Mutating a nanobody against Enterococcus flavin reductase

The target, a flavin reductase from Enterococcus: MDTWQNDCHWNQYAHSKGYTNLKAGHAVTFNLADQTLWEKIEKIAKTTGHPIMPDYKQKAGYSFCSDKFQLGKFTKLAGEEVATVRIKECPIQIETLVQRISTREDFAIVECEIVAIFVEEGILHDPTHINVDKWQPLIYKFREYTTANQSLSWNFRFQEFKES

The starting nanobody, numbered sequentially along its chain: QVQLQESGGGLVQAGGSLRLSCAVSGSIFEVEPMGWYRQAPGKQREFVASIRRNGKAKYRDSVKGRFTISRDNAKNTVYLQMNSLKPEDTAVYYCNAMLVRRGGMARIKFYWGQGTQVTVSS

Predicted complex (target, then binder):
């Protein structure tokens, strides 16, 4: 089974700034952080790009920041297939185009076509397979930052990778 | 510039055969996998078949036994032999290829052809 597929689905809160700008045909770039970026991510997570702050965010300690890239010391890279920027420090960067947006109450399901993937060589077995022992994604669970543990075992279909 | 050139579509009677081909040009990158998708009017695009450089193929269940995918690695060309065609096979058939450039940051890009019409009359 290959790691890469040519589409993906994304849920977006319908009242966020990101959703407000989203339309079919627009580009979206997904930048996947590894565990080493947790401090940079926490620094920008305390901020909002919206100048008018709801009370619940103010009470939770949020602050306004118009340039989260500068605050997090992230490096912008120009997109290749799409205009949206890539983040140099993220080991996986996925350039996509929005195909469909389906609204569900307070959320939208966004279907995207993947047009390009940029992956650090150090986390690959080969161009179609991520080395799960080397890919340490940043995971957020219940207000904690964590990552994936080492591989536990192969599933019954792993032989398909060996044959390719 | 990378281009996918499709050919072989057309009109055929039910039970007939067609052979589609698709060549990737303009790149020195590895091409893997290559395949075919199809889209009928008013429907979503659906997977038909794919083949890796090592010759390993996958098929949509509804075409197994009727369609055969093959490739010529030297020409970066994929073929779809379509036998025992049915009216429900009528669609625009799109070639798809995944191109890979190795380096410090591997680049994986997905390209699509413009499509070729296949029409199966009853």
């Amino acid at each position: 089974m290959d790691t890469w597929q040519n589409d993906c689905h994304w849920n977006q809160y319908a009242h966020s700034k990101g959703y407000t700008n989203l339309k079919a045909g627009h580009a979206v770039t997904f930048n996947l952080a590894d565990q080493t970026l947790w401090e940079k991510i926490e620094k920008i997570a305390k901020t909002t790009g919206h100048p008018i702050m709801p009370d619940y965010k103010q009470k939770a300690g949020y602050s306004f920041c118009s340039d989260k890239f500068q605050l997090g010391k992230f490096t912008k890279l120009a997109g290749e297939e799409v205009a949206t920027v890539r983040i140099k420090e993220c080991p996986i960067q996925i350039e996509t185009l929005v195909q469909r947006i389906s609204t569900r109450e307070d959320f939208a399901i966004v279907e995207c076509e993947i047009v390009a993937i940029f992956v650090e060589e150090g986390i690959l077995h080969d161009p179609t397979h991520i080395n799960v022992d080397k890919w340490q994604p940043l995971i957020y669970k219940f207000r904690e930052y964590t990552t994936a543990n080492q591989s536990l075992s192969w599933n019954f279909r792993f032989q398909e990778f060996k044959e390719s | 510039q990378v281009q996918l050139q499709e050919s072989g579509g057309g009109l055929v009677q039910a039970g007939g055969s067609l052979r589609l081909s698709c060549a990737v040009s303009g790149s020195i990158f590895e091409v893997e996998p290559m395949g075919w998708y199809r889209q009928a009017p008013g429907k979503q695009r659906e997977f038909v078949a794919s083949i890796r450089r090592n010759g390993k193929a996958k098929y949509r269940d509804s075409v197994k036994g009727r369609f055969t995918i093959s490739r010529d690695n030297a020409k970066n060309t994929v073929y779809l032999q379509m036998n025992s065609l049915k009216p429900e096979d009528t669609a625009v058939y799109y070639c798809n290829a995944m191109l890979v450039r190795r380096g410090g940051m591997a680049r994986i890009k997905f390209y699509w052809g413009q499509g070729t019409q296949v029409t199966v009359s009853s």

All structures and binding outcomes described here were predicted by computer, not measured.

1. I108T. In the nanobody's CDR3, I108 rested against target W4 and I117 and shared a backbone hydrogen bond with I117. The modelled interaction got weaker with threonine, so the starting design remained the template. T108 kept the backbone bond but lost both side-chain contacts, probably because it is too small and polar for this hydrophobic patch.

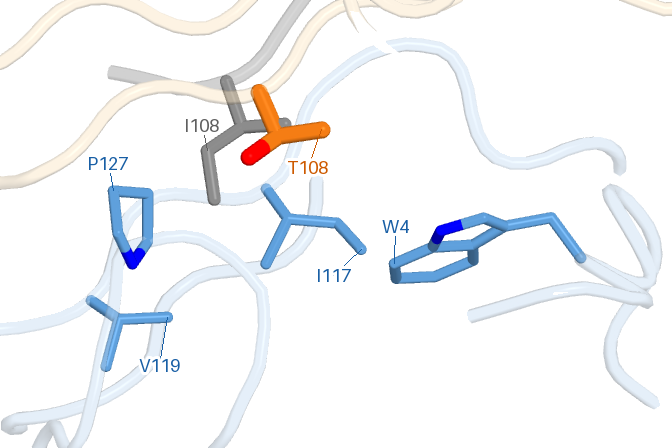
I108T, with the old side chain in gray, the new one in orange, and target W4, I117, V119 and P127 in blue. Dashes in these pictures mark polar contacts in a single prediction; the description keeps to bonds found in a majority of the models.

2. G104P. The backbone of CDR3 residue G104 was hydrogen-bonded to that of target E121. Proline was predicted to stabilize the complex, and this variant became the template. The bond survived while several contacts shifted elsewhere along the loop. Proline restricts backbone motion, so it may have held the loop closer to its bound shape.

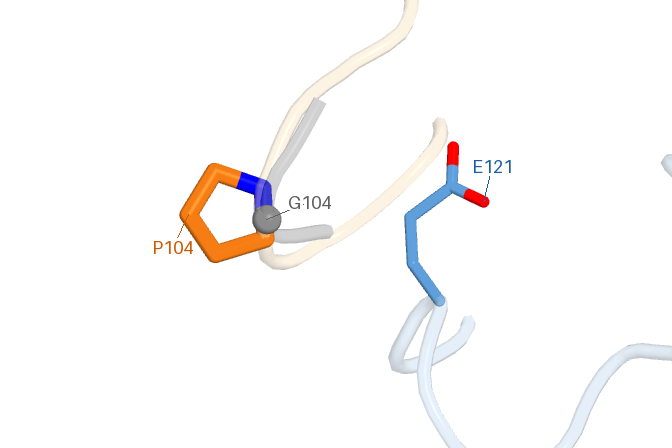
G104P beside target E121.

3. M105I. Next along the loop, M105 lay across target Q93, F118, V119 and E120. Predicted affinity increased, and the mutation was carried forward. I105 touched only F118 and E120, so its own contacts do not explain the gain. Isoleucine branches at its beta carbon, which may favor the extended backbone needed to run alongside this target strand.

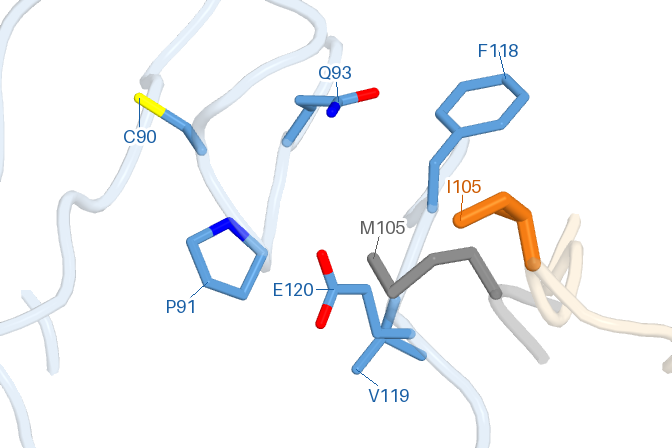
M105I near target Q93, F118, V119 and E120.

4. E32S. E32, in CDR1, had no lasting contact with the target. Predicted binding was essentially unchanged, and the template was kept. Serine found no partner either, suggesting that the charge here mattered little.

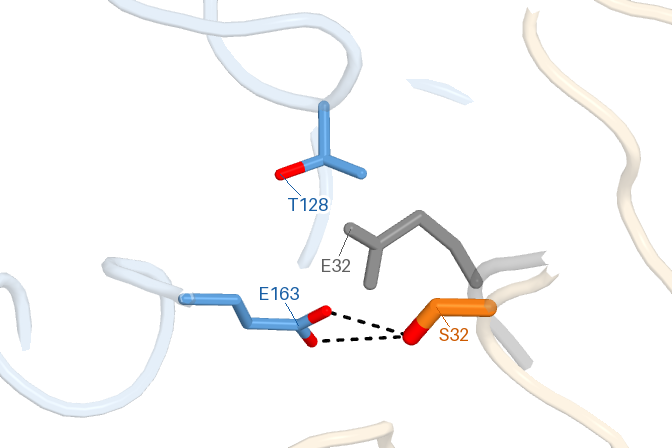
E32S with target T128 and E163.

5. N96D+I105A+I108K+Y111K. Among these CDR3 residues, I105 touched target F118 and E120, I108 met W4, I117 and P127, Y111 grazed E81, and N96 had no steady partner. The variant was predicted to bind far more weakly and was dropped. The nanobody adopted a different pose, with K108 and K111 forming salt bridges to target E121 and E81, while A105 lost contact. The new charge pairs apparently could not replace the hydrophobic packing, though no single mutation can be blamed.

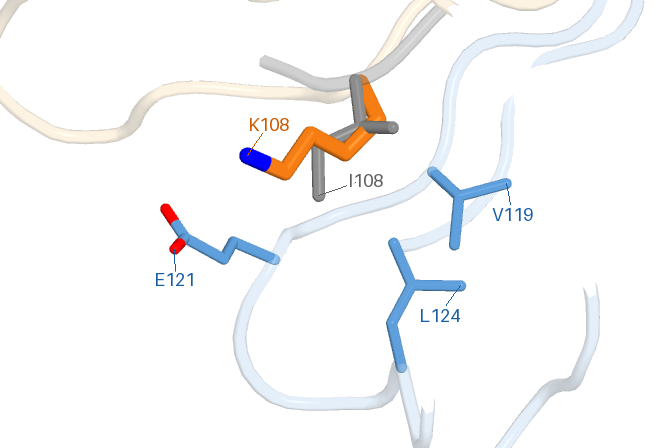
I108K near target V119, E121 and L124, with the old binder laid onto the new pose.

6. G103D. G103, in CDR3, only brushed target E121. The change was computed to be strongly unfavorable and was discarded. The nanobody could no longer be placed reliably, leaving no contacts to interpret. Aspartate may have been repelled by E121, or the loop may need glycine's backbone freedom here.

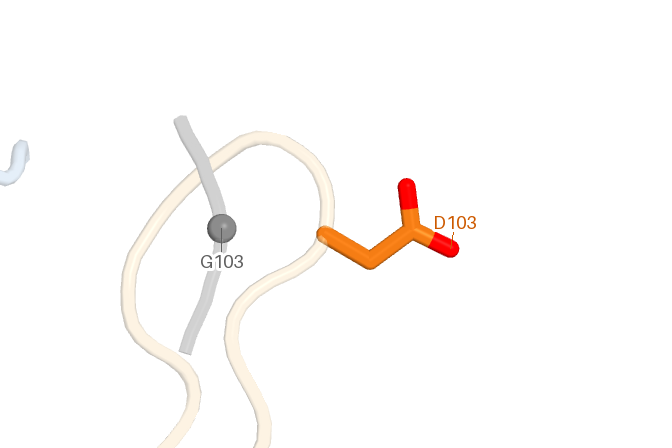
G103D, with no target residue close enough to draw.

7. N54Y+G103Y+P104K+I105S. N54 in CDR2 bonded to the backbone of target E163. In CDR3, G103 skimmed target E121, P104 bonded to its backbone, and I105 leaned on F118 and E120. Predicted affinity decreased sharply, and the template stood. No trustworthy binding arrangement emerged. Losing glycine, proline and isoleucine together plausibly disrupted the loop's shape, but the effects cannot be separated.

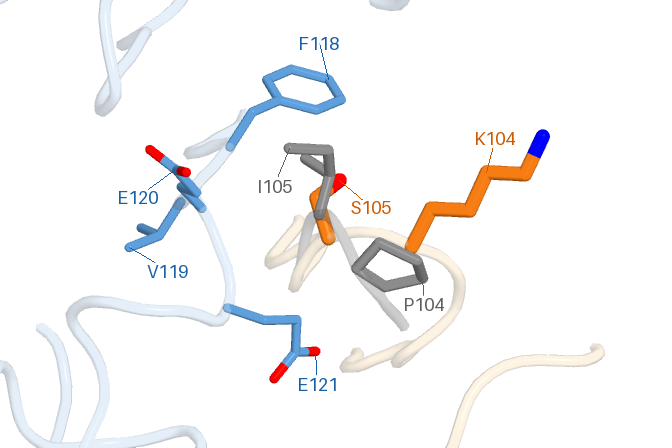
I105S and P104K beside target F118, V119, E120 and E121.

8. A106L. CDR3 residue A106 held target V119 through a backbone hydrogen bond. The modelled interaction stayed about as strong, and leucine was not adopted. L106 kept the bond and reached target L124 and P127, but the nanobody's V100, R102 and I108 each lost an interaction. The gains and losses may have cancelled.

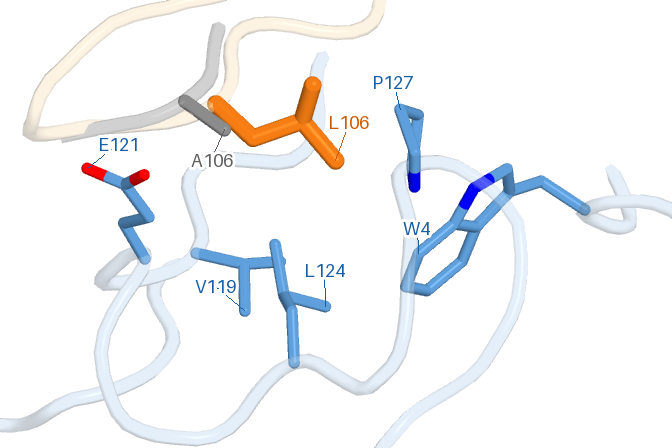
A106L among target V119, E121, L124 and P127.

9. A106V+R107Y+I108P+Y111R. Within CDR3, A106 and I108 paired with the backbone of target V119 and I117, R107 engaged E80 and F118, and Y111 lightly touched E81. This set was predicted to destabilize the complex severely and was left behind. The nanobody's position became uncertain. Proline is a plausible but unproven culprit, since it lacks the amide hydrogen used in strand pairing; removing the R107 salt bridge to E80 could also have hurt.

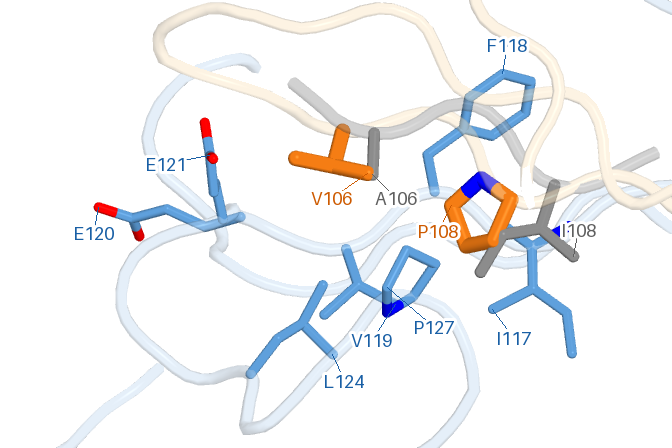
I108P and A106V along target I117, F118, V119 and E121.

10. I105Y. The template's I105 sat against target F118 and E120. With tyrosine the modelled interaction got much weaker, so isoleucine stayed. Y105 retained both neighbors, added target V119 and hydrogen-bonded to the backbone of K88. Those contacts do not explain the drop; perhaps the bulky ring, without beta branching, suited the loop's shape poorly.

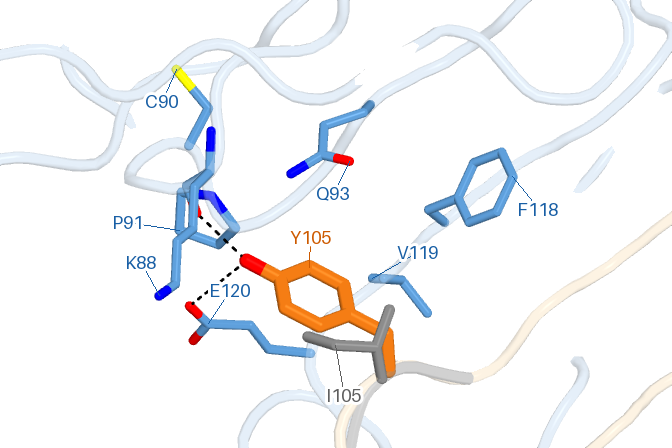
I105Y with target K88, F118, V119 and E120.

11. E30I. CDR1 residue E30 had no regular partner on the target. The mutation was computed to be roughly neutral and was not kept. I30 also made no steady contact, so its hydrophobic surface probably had nothing to bury against.

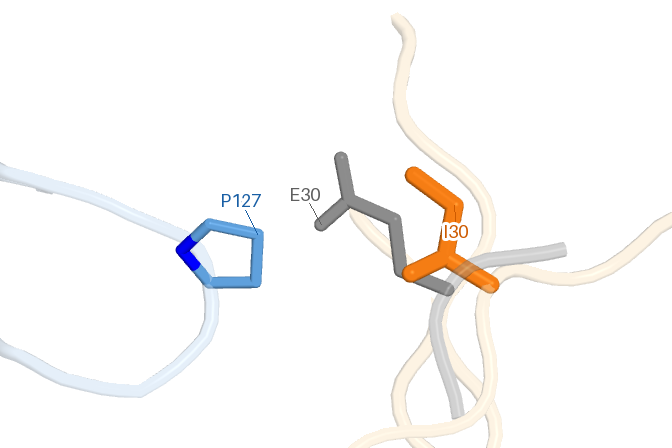
E30I and target P127.

12. E32Q+N54K+I105Y+I108L. E32 had no stable contact, N54 bonded to the backbone of target E163, I105 met F118 and E120, and I108 lay against W4, I117 and P127. Predicted affinity decreased, leaving the template in place. K54 touched target E163 and S164, Y105 gained hydrogen bonds to K88, C90 and Q93, and L108 kept W4 and I117 but lost P127. The penalty was milder than for I105Y alone, hinting that the other mutations partly offset it.

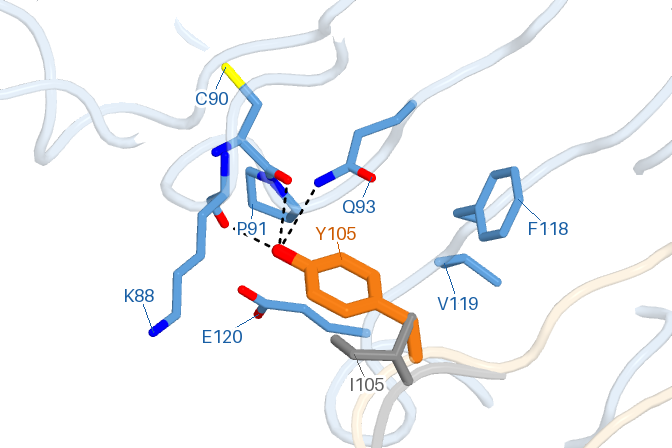
I105Y near target K88, C90, Q93 and F118.

13. I105L. Here I105, which contacted target F118 and E120, was exchanged for its isomer. The variant was predicted to bind more weakly and was set aside. L105 kept those contacts and added V119, while the nanobody's I108 lost its packing against target I117. Since leucine matches isoleucine in size, the position of the branch likely matters.

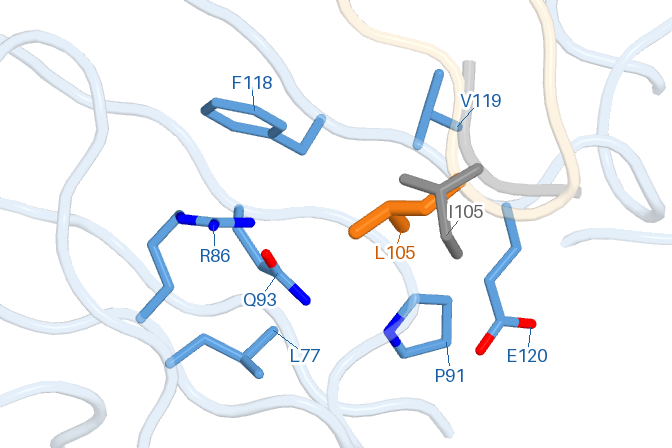
I105L beside target Q93, F118, V119 and E120.

14. N96L. At the base of CDR3, N96 made no persistent target contact. Predicted affinity held about level, and the template did not change. L96 likewise failed to engage the target, which probably explains the indifference.

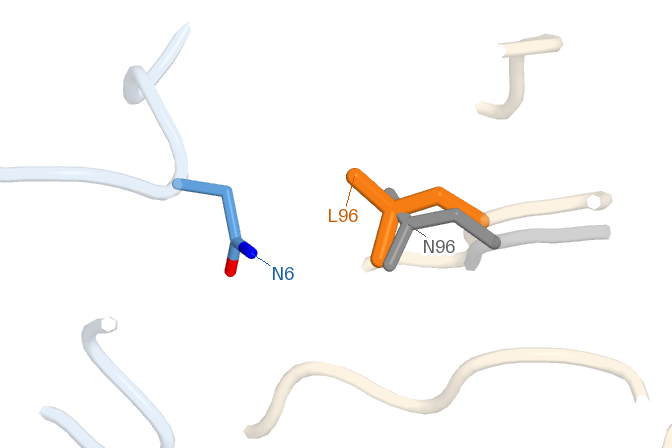
N96L with target N6.

15. P33I+M34L+A106V+K109Y. P33 and M34 in CDR1 had no steady partners. In CDR3, A106 bonded to the backbone of target V119, while K109 formed salt bridges with E80 and E81 and touched F118. The combination was computed to be favorable and became the template. V106 kept its bond and nestled against target V119, E121 and L124. Y109 hydrogen-bonded to E80 and lay against E80, E81 and A116. I33 only grazed the target and L34 made no steady contact, so improved CDR3 packing is the likelier explanation, although none of these mutations was tested alone.

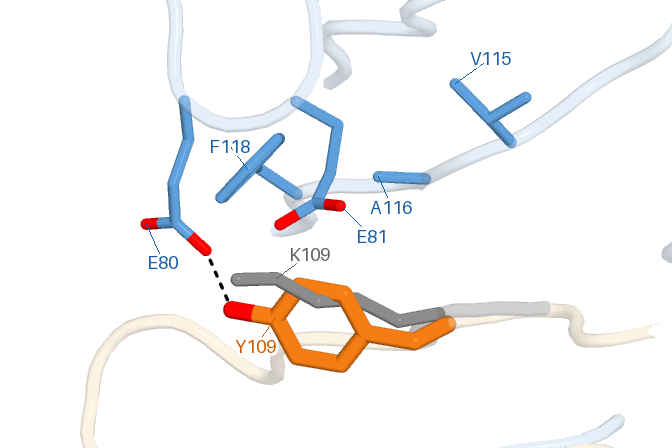
K109Y among target E80, E81, A116 and F118.

16. R102G+P104I+I105F+Y109I. Along CDR3, R102 touched target P127, P104 bonded to E121, I105 met F118 and E120, and Y109 engaged E80, E81 and A116. These mutations were predicted to destabilize the complex and were not retained. G102 lost contact and I109 kept only E81, whereas I104 preserved the backbone bond and F105 spread farther across the target. A looser loop, a poorer fit at 105 or the missing tyrosine could each have contributed.

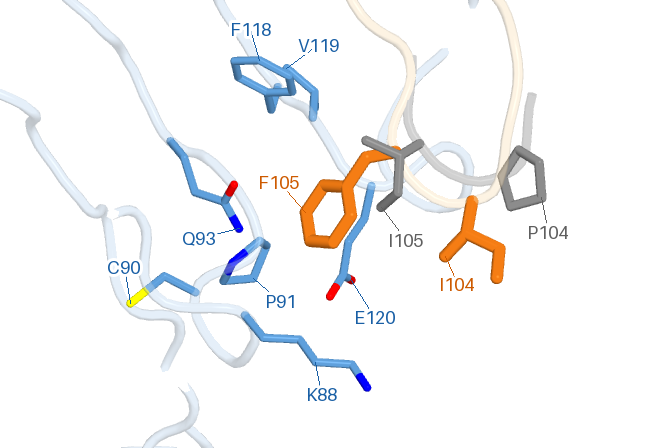
I105F and P104I near target P91, Q93, F118 and E120.

17. K58R+G103R+I108V+F110L. K58 in CDR2 skimmed target M1 and D2, and G103 skimmed E121. I108 rested on target W4 and I117, and its CDR3 neighbor F110 on I114 and I117. The modelled interaction got far weaker, and the variant was dropped. R58 paired with target E160 but approached the like-charged R157, R103 found no partner, and P104 lost its backbone bond. V108 lost its packing, and L110 no longer reached I117. Shrinking the hydrophobic side chains and replacing the glycine may both have been costly.

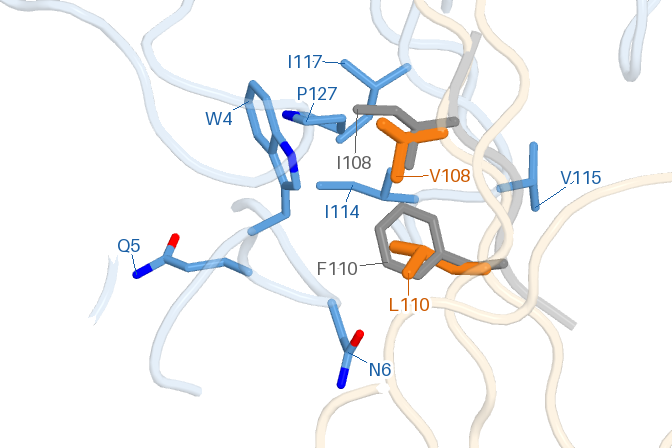
I108V and F110L with target W4, I114, V115 and I117.

The best design was variant 15, carrying P33I+M34L+G104P+M105I+A106V+K109Y. It was predicted to bind far more tightly than the starting nanobody, with a confidently modelled interface.

Its sequence: QVQLQESGGGLVQAGGSLRLSCAVSGSIFEVEILGWYRQAPGKQREFVASIRRNGKAKYRDSVKGRFTISRDNAKNTVYLQMNSLKPEDTAVYYCNAMLVRRGPIVRIYFYWGQGTQVTVSS

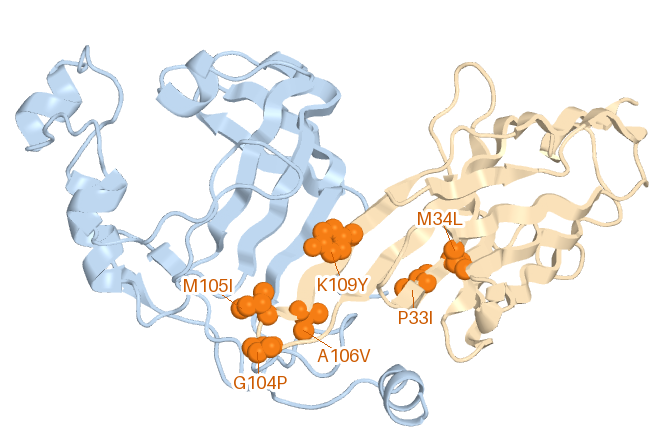
The final complex, with the target in pale blue, the nanobody in pale orange, and side chains that differ from the start as orange spheres.

For this target, the predictions favor a CDR3 that runs alongside a target strand, with nanobody positions 104, 106, 108 and 110 bonding to the backbone of E121, V119, I117 and V115. They favor glycine at 103 and proline at 104, probably for loop shape, and isoleucine at 105 over methionine, leucine or tyrosine. Substantial hydrophobic side chains, as in I108 and F110, cover target W4, I114 and I117. Valine at 106 and tyrosine at 109 were favored as part of a group, while R107 supplies a salt bridge to target E80. Outside CDR3, the nanobody's Y37, R52, K56 and W112 add polar contacts whose importance went untested.

The predictions argue against replacing G103, placing an aromatic ring at 105, or making 108 smaller or polar. Single mutations at 30, 32 and 96 offered little, and extra contacts alone were a poor guide to predicted affinity.